Researcher: The target is the PhiH1 repressor-like protein from Halobacteria: MMLLQLPTDRLILEELQDGRNLGANIADEIDRHKKTATKRLNQLEDYGLVRNIGRGVYEITPRGEIALAHIDEYDRESDQLEALIESEIESTE

The starting antibody Fv, with heavy (HC) and light (LC) chains each numbered sequentially, is: VH: QVQLVQSGSEVKKPGASVKVSCKASGYKFTHGKLSWVRQAPGQGLEWMGWIRPLLGKAKYGNNLQGRVTVTTDTSTATAYMEVRSLTSDDTAVYYCARLGAGNPRYPRNVWGQGTLVTVSS VL: DVVMTQSPLSLPVTLGQPASISCRSSQSLLHGNGNTYLNWFQQRPGQSPRRLIYKISNRDSGVPDRFSGSGSGTTFTLKISRVEAEDVGIYYCMQSLNGLVTFGQGTKVEIK

Computed backbone of the complex, before any changes:
Amino acid sequence: MMLLQLPTDRLILEELQDGRNLGANIADEIDRHKKTATKRLNQLEDYGLVRNIGRGVYEITPRGEIALAHIDEYDRESDQLEALIESEIESTE
Amino acid sequence: QVQLVQSGSEVKKPGASVKVSCKASGYKFTHGKLSWVRQAPGQGLEWMGWIRPLLGKAKYGNNLQGRVTVTTDTSTATAYMEVRSLTSDDTAVYYCARLGAGNPRYPRNVWGQGTLVTVSS
Amino acid sequence: DVVMTQSPLSLPVTLGQPASISCRSSQSLLHGNGNTYLNWFQQRPGQSPRRLIYKISNRDSGVPDRFSGSGSGTTFTLKISRVEAEDVGIYYCMQSLNGLVTFGQGTKVEIK
């Protein structure tokens, strides 16, 4: 089950949508402490929305792009966003 | 549909300031970044900077020597760009734009219609 | 800063013939296994720019298949396989490495 922390997770996905980046740079760009950004990046990676490609560099995944496109439909008491992601991934695979 | 609608053309004297508005619709204004780009007559595109409306955070290109300020008013979904201490070199069409690297599932690339600013004595 | 250099700056073309525009970056836009966000824009006379190509080679919706992009690292190319009258205008490459945006100088395509 995905438990997103908004707006922080959206800001992370938005930064990575324009290119991969170091976790420290992302933290600076979104006005968050490095530890906060790193914690969220690790959680987003556990959800499969981002991927660490080495040396603290992260990139957004196809699932992350779908999540960002539908982020306004996120509800922490519902799995609606998860279901949208699975549906769109399945139709492309 | 995503739209960016800019304020009308302006004529200014050297030394004055100009403030151009850009009203957004068709998306949540606090999502993503909004850029300003200018184009002098017969010249190429010059990126001036972007703002992230949610944070009020901006970054600027190096070529305008701190004379540019970008701001937003989230209650009206409107971005502003101000150029101070105008010279004739600032005569240009000014655009606001969402400049994305590309994501077909999220509106990324849309430009305002442009605002001509003419600086003449 | 990343400098984007286009050539030629002026490209007179014959209708129905191919056209090719080059863009070179002052540093590699390639990140290990990552994407390269190199875009191409078209500006027709009197109009705002529009994106033609994103991520080097992907056409935007509604862009004719006579437009194609290629390249890697520091060197990129936009090709028009058969130039049409509506293709007149100025073409720009753009990169956004590290959140700072740089345009090439532009290439003016005109019918000779």
């Amino acid at each position: 089950m995905m438990l997103l922390q908004l707006p922080t997770d959206r800001l992370i996905l938005e930064e990575l949508q324009d290119g991969r980046n170091l976790g420290a740079n992302i933290a600076d760009e979104i006005d968050r402490h490095k530890k906060t950004a790193t914690k969220r990046l690790n959680q987003l990676e556990d959800y499969g929305l981002v991927r660490n490609i080495g040396r603290g560099v992260y990139e957004i995944t196809p699932r992350g792009e779908i999540a960002l496109a539908h982020i306004d439909e996120y509800d922490r008491e519902s799995d609606q966003l998860e279901a949208l992601i699975e549906s769109e991934i399945e139709s492309t695979e | 549909q995503v739209q960016l609608v800019q304020s009308g053309s302006e004529v200014k004297k050297p030394g004055a300031s100009v403030k151009v508005s850009c009203k957004a619709s068709g998306y949540k204004f606090t999502h993503g970044k909004l850029s300003w780009v200018r184009q002098a007559p017969g010249q190429g595109l010059e990126w001036m900077g972007w703002i992230r409306p949610l944070l009020g955070k901006a970054k600027y290109g190096n070529n305008l020597q701190g004379r540019v300020t970008v701001t937003t008013d989230t209650s009206t979904a409107t971005a502003y760009m101000e150029v101070r201490s105008l010279t004739s070199d600032d005569t240009a069409v000014y655009y606001c734009a969402r400049l994305g690297a590309g994501n077909p599932r999220y509106p990324r690339n849309v430009w305002g219609q442009g605002t001509l600013v003419t600086v003449s004595s | 800063d990343v400098v984007m250099t286009q050539s030629p700056l002026s490209l007179p073309v014959t209708l129905g013939q191919p056209a090719s525009i080059s863009c070179r970056s002052s540093q590699s836009l390639l990140h290990g296994n990552g994407n390269t966000y190199l875009n191409w824009f078209q500006q027709r006379p009197g109009q705002s720019p529009r994106r033609l190509i994103y991520k080097i080679s992907n056409r935007d919706s509604g862009v004719p298949d006579r437009f194609s992009g290629s390249g890697s690292g520091t060197t990129f190319t936009l090709k028009i396989s058969r130039v049409e009258a509506e293709d007149v205008g100025i073409y720009y490459c753009m990169q956004s490495l590290n959140g700072l945006v740089t345009f090439g100088q532009g290439t003016k395509v005109e019918i000779k």

Modeller: All structures and binding changes here are computational predictions, not observations.

Researcher: How do tyrosine in place of HC Lys28 and asparagine in place of HC Lys33 change binding?

Modeller: They sharply erode predicted binding, so the starting design remains the incumbent. HC Lys28 rests against target Asp72, and HC Lys33 forms a salt bridge with target Glu15. The mutant has no reliable pose, but removing positive charges beside these acids is plausibly costly.

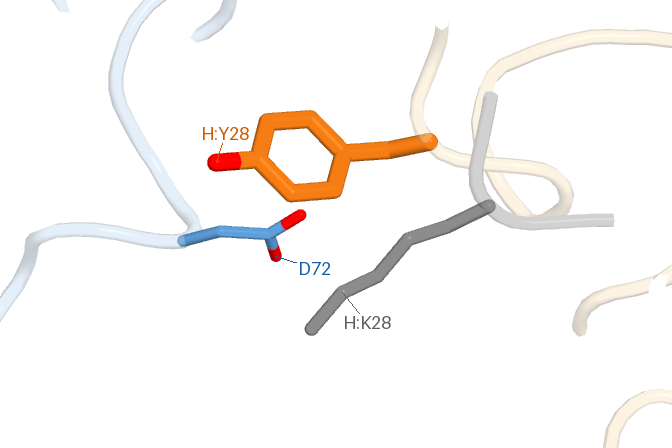
Tyrosine in place of HC Lys28 near target Asp72, with the old side chain gray, the new orange and target residues blue. Each close-up shows one of several predicted models, with close polar atoms joined by dashes; only those that persist from model to model count as bonds in the text.

Researcher: With aspartate in place of LC His31 and serine in place of LC Gly32, is the complex more or less stable?

Modeller: Much more stable in the model, and this becomes the incumbent. The old residues lie against or near target Arg20, while neither replacement makes a lasting contact. The pose shifts: HC Arg105 loses its salt bridge to target Glu88, HC Asn103 hydrogen-bonds to target Leu68's backbone, and HC Pro104 meets target Leu68 and Ala69. The benefit may be indirect.

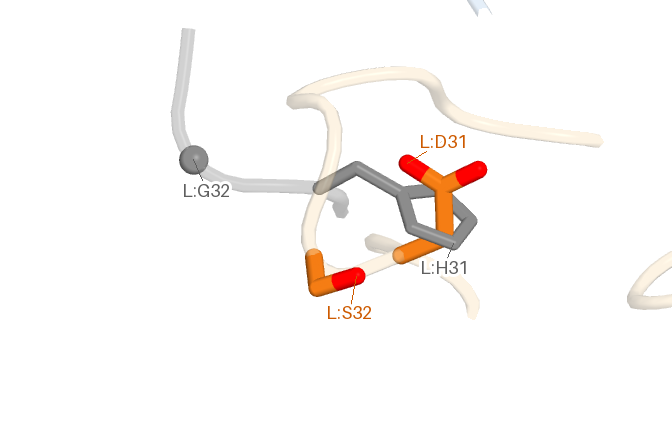
Aspartate in place of LC His31 and serine in place of LC Gly32, with the old binder overlaid on the new pose.

Researcher: Do tyrosines in place of HC His31 and LC Asn33 raise, lower or preserve binding?

Modeller: They roughly preserve predicted binding, and the incumbent stays. HC Tyr31 hydrogen-bonds to target Asp72 instead of Arg10, while LC Tyr33 leaves target Arg20 and Val57 for Ile53. These exchanges may balance out.

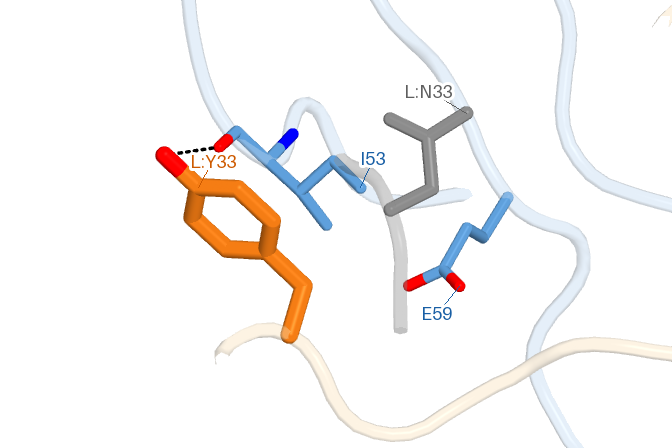
Tyrosine in place of LC Asn33, with target Ile53 and Glu59 and the old binder overlaid on the new pose.

Researcher: What happens with tyrosine in place of HC Gly32, isoleucine in place of HC Leu54 and glutamine in place of HC Gly102?

Modeller: Predicted binding falls steeply, so the design is dropped. The pose moves, breaking backbone hydrogen bonds from HC position 32 to target Glu14 and from HC Ala101 to target Asp18. HC Ile54 keeps target Pro7 but loses Leu11. Larger residues may not fit where the glycines sit, though no mutation is isolated.

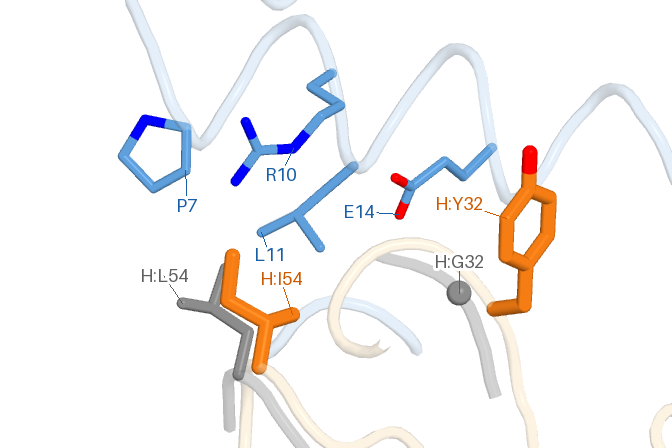
Isoleucine in place of HC Leu54 and tyrosine in place of HC Gly32, with target Pro7, Arg10, Leu11 and Glu14.

Researcher: How stable is the complex with isoleucine in place of HC Thr30 and serines in place of HC Gly100 and LC Asn33?

Modeller: Far less stable than with the incumbent, as modelled. HC Ile30 loses threonine's backbone hydrogen bond to target Arg10, and HC Ser100, like the glycine, only grazes the target. LC Ser33 gains a hydrogen bond to target Glu59, but the shifted pose sacrifices HC bonds to target Asp18 and Leu68, which may matter more.

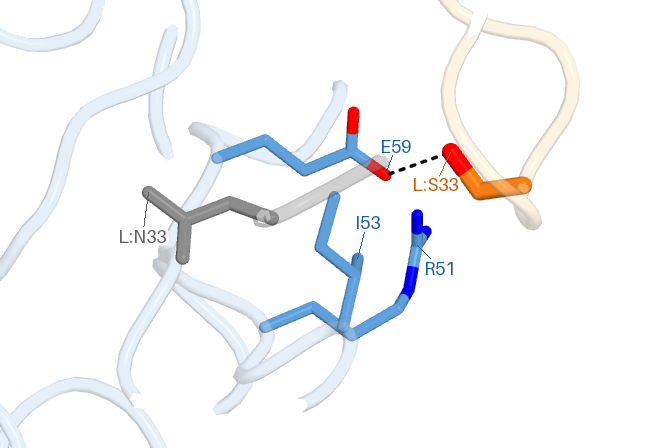
Serine in place of LC Asn33, with target Arg51, Ile53 and Glu59 and the old binder overlaid on the new pose.

Researcher: Does binding rise, fall or hold with asparagines in place of HC Lys28 and HC Lys57?

Modeller: It is predicted to fall, so both lysines stay. HC Asn28 scarcely reaches target Asp72. HC Asn57 keeps lysine's hydrogen bond to target Glu29's backbone, but loses the one to Asp28 and the salt bridge to Asp31. Short, neutral side chains seem less suited to these acidic patches.

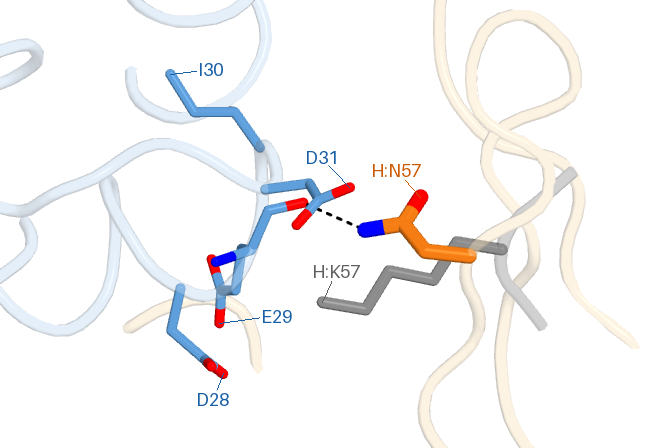
Asparagine in place of HC Lys57, with target Asp28, Glu29, Ile30 and Asp31.

Researcher: How do tyrosine in place of HC Asn103 and alanine in place of HC Arg108 affect binding?

Modeller: They leave predicted binding about as is, and neither is kept. HC Tyr103 trades contacts with target Leu68 and Ala69 for Glu65 and Ile66, apparently an even exchange. HC Arg108 only brushes target Gln17, so alanine has little contact to lose.

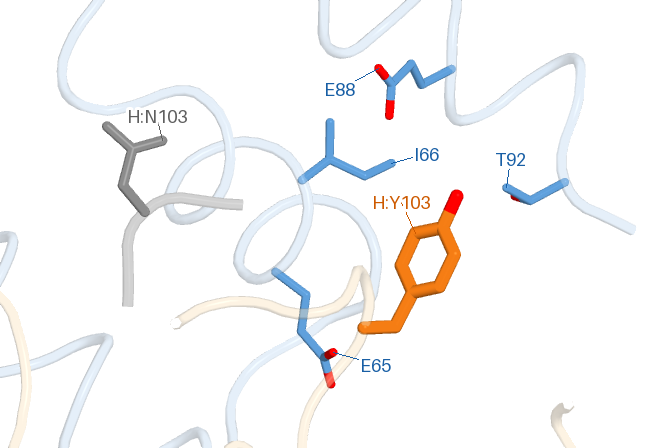
Tyrosine in place of HC Asn103, with target Glu65, Ile66, Glu88 and Thr92 and the old binder overlaid on the new pose.

Researcher: Would isoleucine in place of HC Thr30 and glutamine in place of HC His31 make the complex more or less stable?

Modeller: Less stable, by prediction, and the incumbent holds. Both original residues hydrogen-bond to target Arg10, and neither replacement does. HC Gln31 bonds to target Asp72 instead, which seems insufficient, and HC Asn103 also loses its bond to target Leu68.

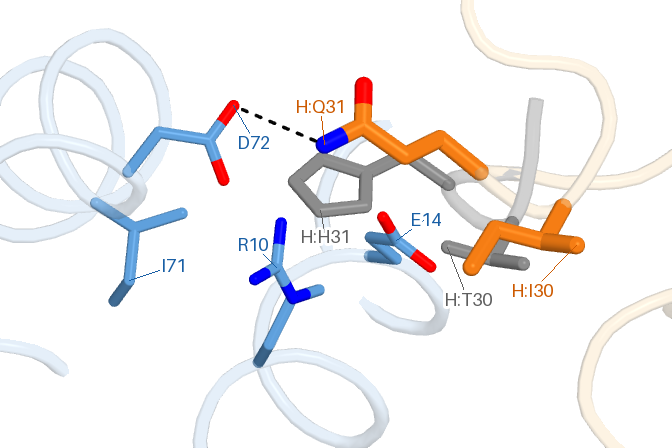
Glutamine in place of HC His31 and isoleucine in place of HC Thr30, with target Arg10, Glu14, Ile71 and Asp72.

Researcher: Do glycine in place of HC Asn103, leucine in place of HC Pro104 and aspartate in place of LC Asn33 raise, lower or preserve binding?

Modeller: They greatly lower predicted binding and are discarded. In the incumbent, the two HC residues cover target Leu68 and Ala69, and LC Asn33 lies against target Arg20 and Val57. The mutant cannot be placed reliably, so contacts cannot explain the loss. Adding glycine while removing proline may loosen the HC loop.

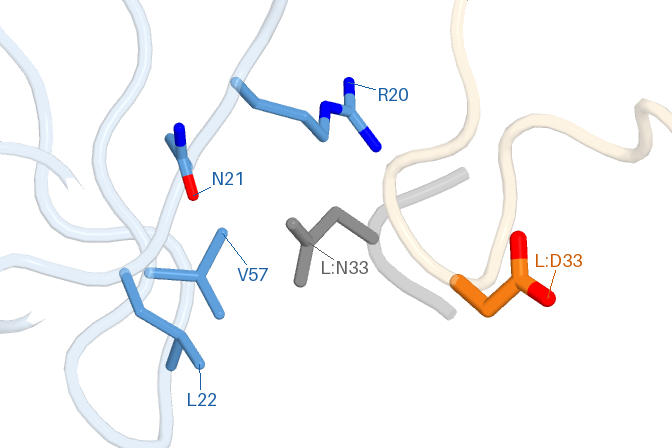
Aspartate in place of LC Asn33, overlaid on the earlier pose, with target Arg20, Asn21, Leu22 and Val57.

Researcher: How do arginines in place of HC Ala101 and HC Asn103 change binding?

Modeller: They erode computed binding, and neither is kept. In a shifted pose, HC Arg101 bonds to target Gln17's backbone but gives up alanine's bond to Asp18. HC Arg103 leaves target Leu68 and Ala69 and merely skims Glu88 and Thr92. Neither forms a salt bridge, suggesting that positive charge needs a well-placed partner.

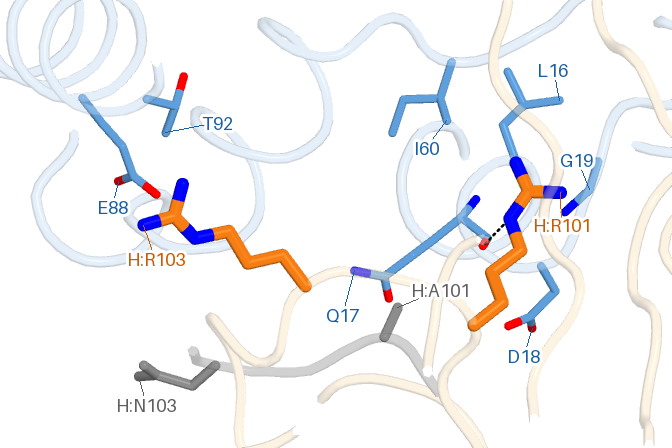
Arginines in place of HC Ala101 and HC Asn103, with target Gln17, Asp18, Glu88 and Thr92 and the old binder overlaid on the new pose.

Researcher: With tyrosine in place of LC Asn33 and glutamine in place of LC Asn98, is the complex more or less stable?

Modeller: More stable in the model, making this the incumbent. LC Tyr33 keeps target Arg20 and Val57, spreads onto Asn21 and Leu22, and hydrogen-bonds to Arg20 and Asn25. Neither residue at LC position 98 holds a contact. The broad ring may help, but it sat differently in the earlier design with HC Tyr31, which brought no gain, so context seems to matter.

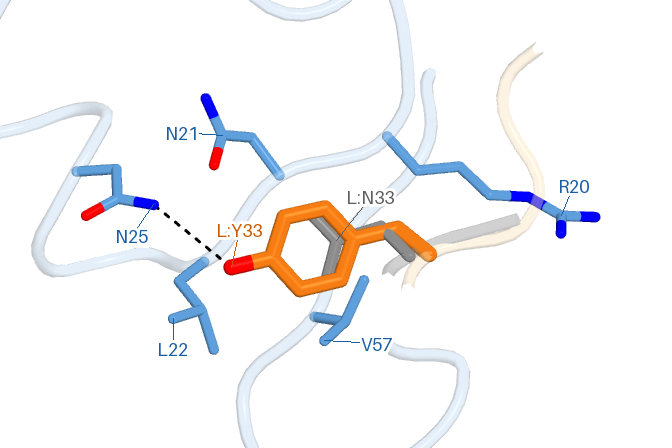
Tyrosine in place of LC Asn33, with target Arg20, Asn21, Leu22, Asn25 and Val57.

Researcher: Does binding rise, fall or hold with glutamate in place of HC Asn103 and asparagine in place of LC Tyr33?

Modeller: It is predicted to fall sharply, so the incumbent stays. HC Asn103 now only grazes target Gln17 and Glu65, and glutamate there probably repels the latter. LC Asn33 retains target Arg20 and Asn21 but loses Leu22, Asn25 and Val57. Either mutation could contribute.

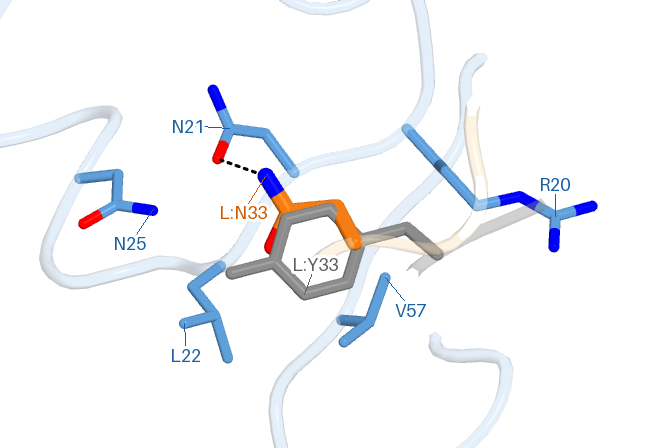
Asparagine in place of LC Tyr33, with target Arg20, Asn21, Leu22, Asn25 and Val57.

Researcher: How do isoleucine in place of HC Pro104, glutamate in place of HC Arg105 and leucine in place of HC Pro107 change binding?

Modeller: They boost predicted binding, and this design becomes the incumbent. Neither proline has a lasting contact by this stage, whereas HC Ile104 sits against target Leu68 and Ala69, and HC Leu107 against target Glu14. HC Arg105 merely skims target Thr92, and the glutamate finds no steady partner. The pose shifts: HC Lys33 and Trp50 engage target Glu29, HC Lys57 moves its salt bridge from target Asp31 to Asp28, and HC Thr30 loses its bond to target Arg10. Both the nonpolar packing and the repositioning may help.

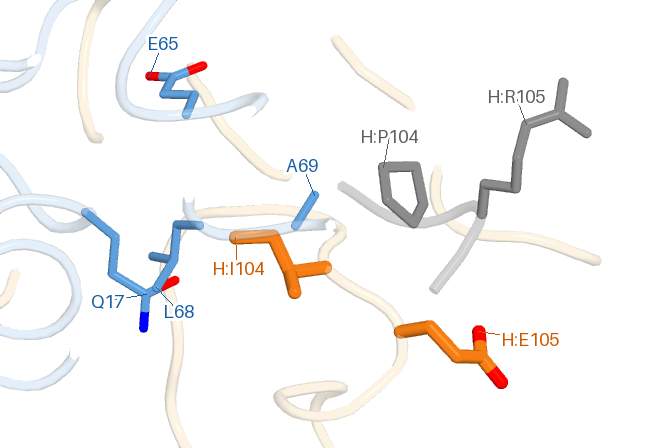
Isoleucine in place of HC Pro104 and glutamate in place of HC Arg105, with target Gln17, Glu65, Leu68 and Ala69 and the old binder overlaid on the new pose.

Researcher: How stable is the complex with tyrosine in place of HC Lys28, aspartate in place of HC Lys33 and arginine in place of LC Lys55?

Modeller: Far less stable, as computed, and the lysines stay. All three form salt bridges: HC Lys28 with target Asp72, HC Lys33 with target Glu15 and Glu29, and LC Lys55 with target Glu65. No dependable pose emerges for the mutant, but an aspartate facing two glutamates would likely be repelled.

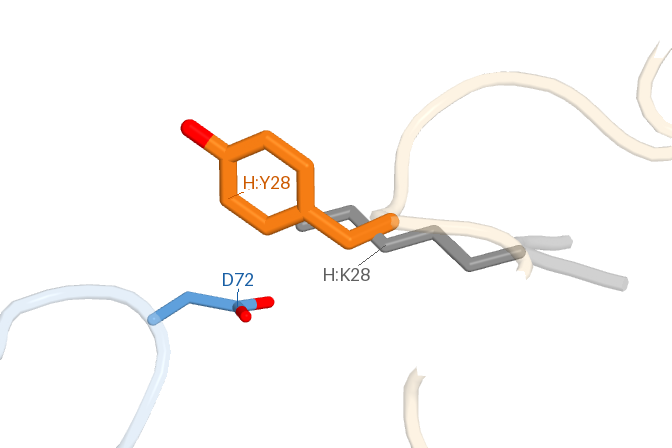
Tyrosine in place of HC Lys28, with target Asp72.

Researcher: Do glutamate in place of HC His31, aspartate in place of LC Leu97 and histidine in place of LC Gln98 raise, lower or preserve binding?

Modeller: They lower predicted binding steeply, and none is kept. HC Glu31 forms a salt bridge with target Arg10, but puts negative charge beside Asp72, histidine's hydrogen-bond partner, and HC Lys28 loses that acid too. LC Asp97 gains a salt bridge to target Arg20 while losing Gly19, and LC His98 trades target Asn21 for a backbone bond to Arg20. HC Lys33 also switches from target Glu29 to Asp18. The disruption around target Asp72 may outweigh the new pairings.

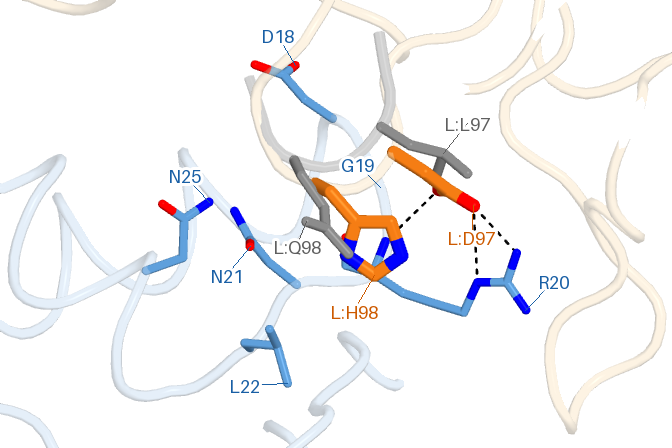
Histidine in place of LC Gln98 and aspartate in place of LC Leu97, with target Asp18, Gly19, Arg20, Asn21 and Asn25.

Researcher: Which design is best overall?

Modeller: The one carrying LC Asp31, Ser32, Tyr33 and Gln98 with HC Ile104, Glu105 and Leu107. It is predicted to bind far better than the start, and its sequence is: VH: QVQLVQSGSEVKKPGASVKVSCKASGYKFTHGKLSWVRQAPGQGLEWMGWIRPLLGKAKYGNNLQGRVTVTTDTSTATAYMEVRSLTSDDTAVYYCARLGAGNIEYLRNVWGQGTLVTVSS VL: DVVMTQSPLSLPVTLGQPASISCRSSQSLLDSYGNTYLNWFQQRPGQSPRRLIYKISNRDSGVPDRFSGSGSGTTFTLKISRVEAEDVGIYYCMQSLQGLVTFGQGTKVEIK

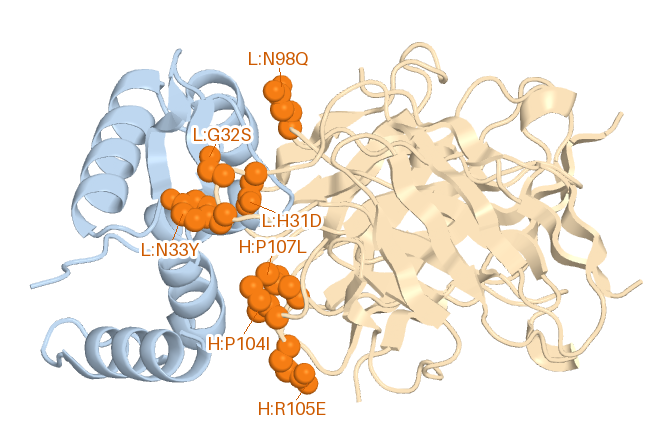
The final complex, with the target pale blue, the binder pale orange and mutated side chains as orange spheres.

Researcher: What does this target want from a binder?

Modeller: The predictions favor long, positive side chains facing its acids: HC Lys28 at target Asp72, HC Lys33 and Arg52 around target Glu14, Glu15 and Glu29, HC Lys57 and Lys59 at target Asp28 and Glu29, and LC Lys55 at target Glu65.

They also favor nonpolar packing, with HC Leu54 and Leu55 around target Leu11, and HC Ile104 and Tyr106 on target Leu68 and Ala69. A broad ring seems useful at LC Tyr33, though its partners vary and end up as target Thr61 and Pro62. Small residues appear to suit HC Gly32 and Ala101, whose backbones bond to target Glu14 and Asp18.

Since the mutations come in groups, the cautions are inferences: avoid replacing those lysines, enlarging those small residues, putting isoleucine at HC position 30, or placing acids beside the target's own, as at HC positions 31, 33 and 103.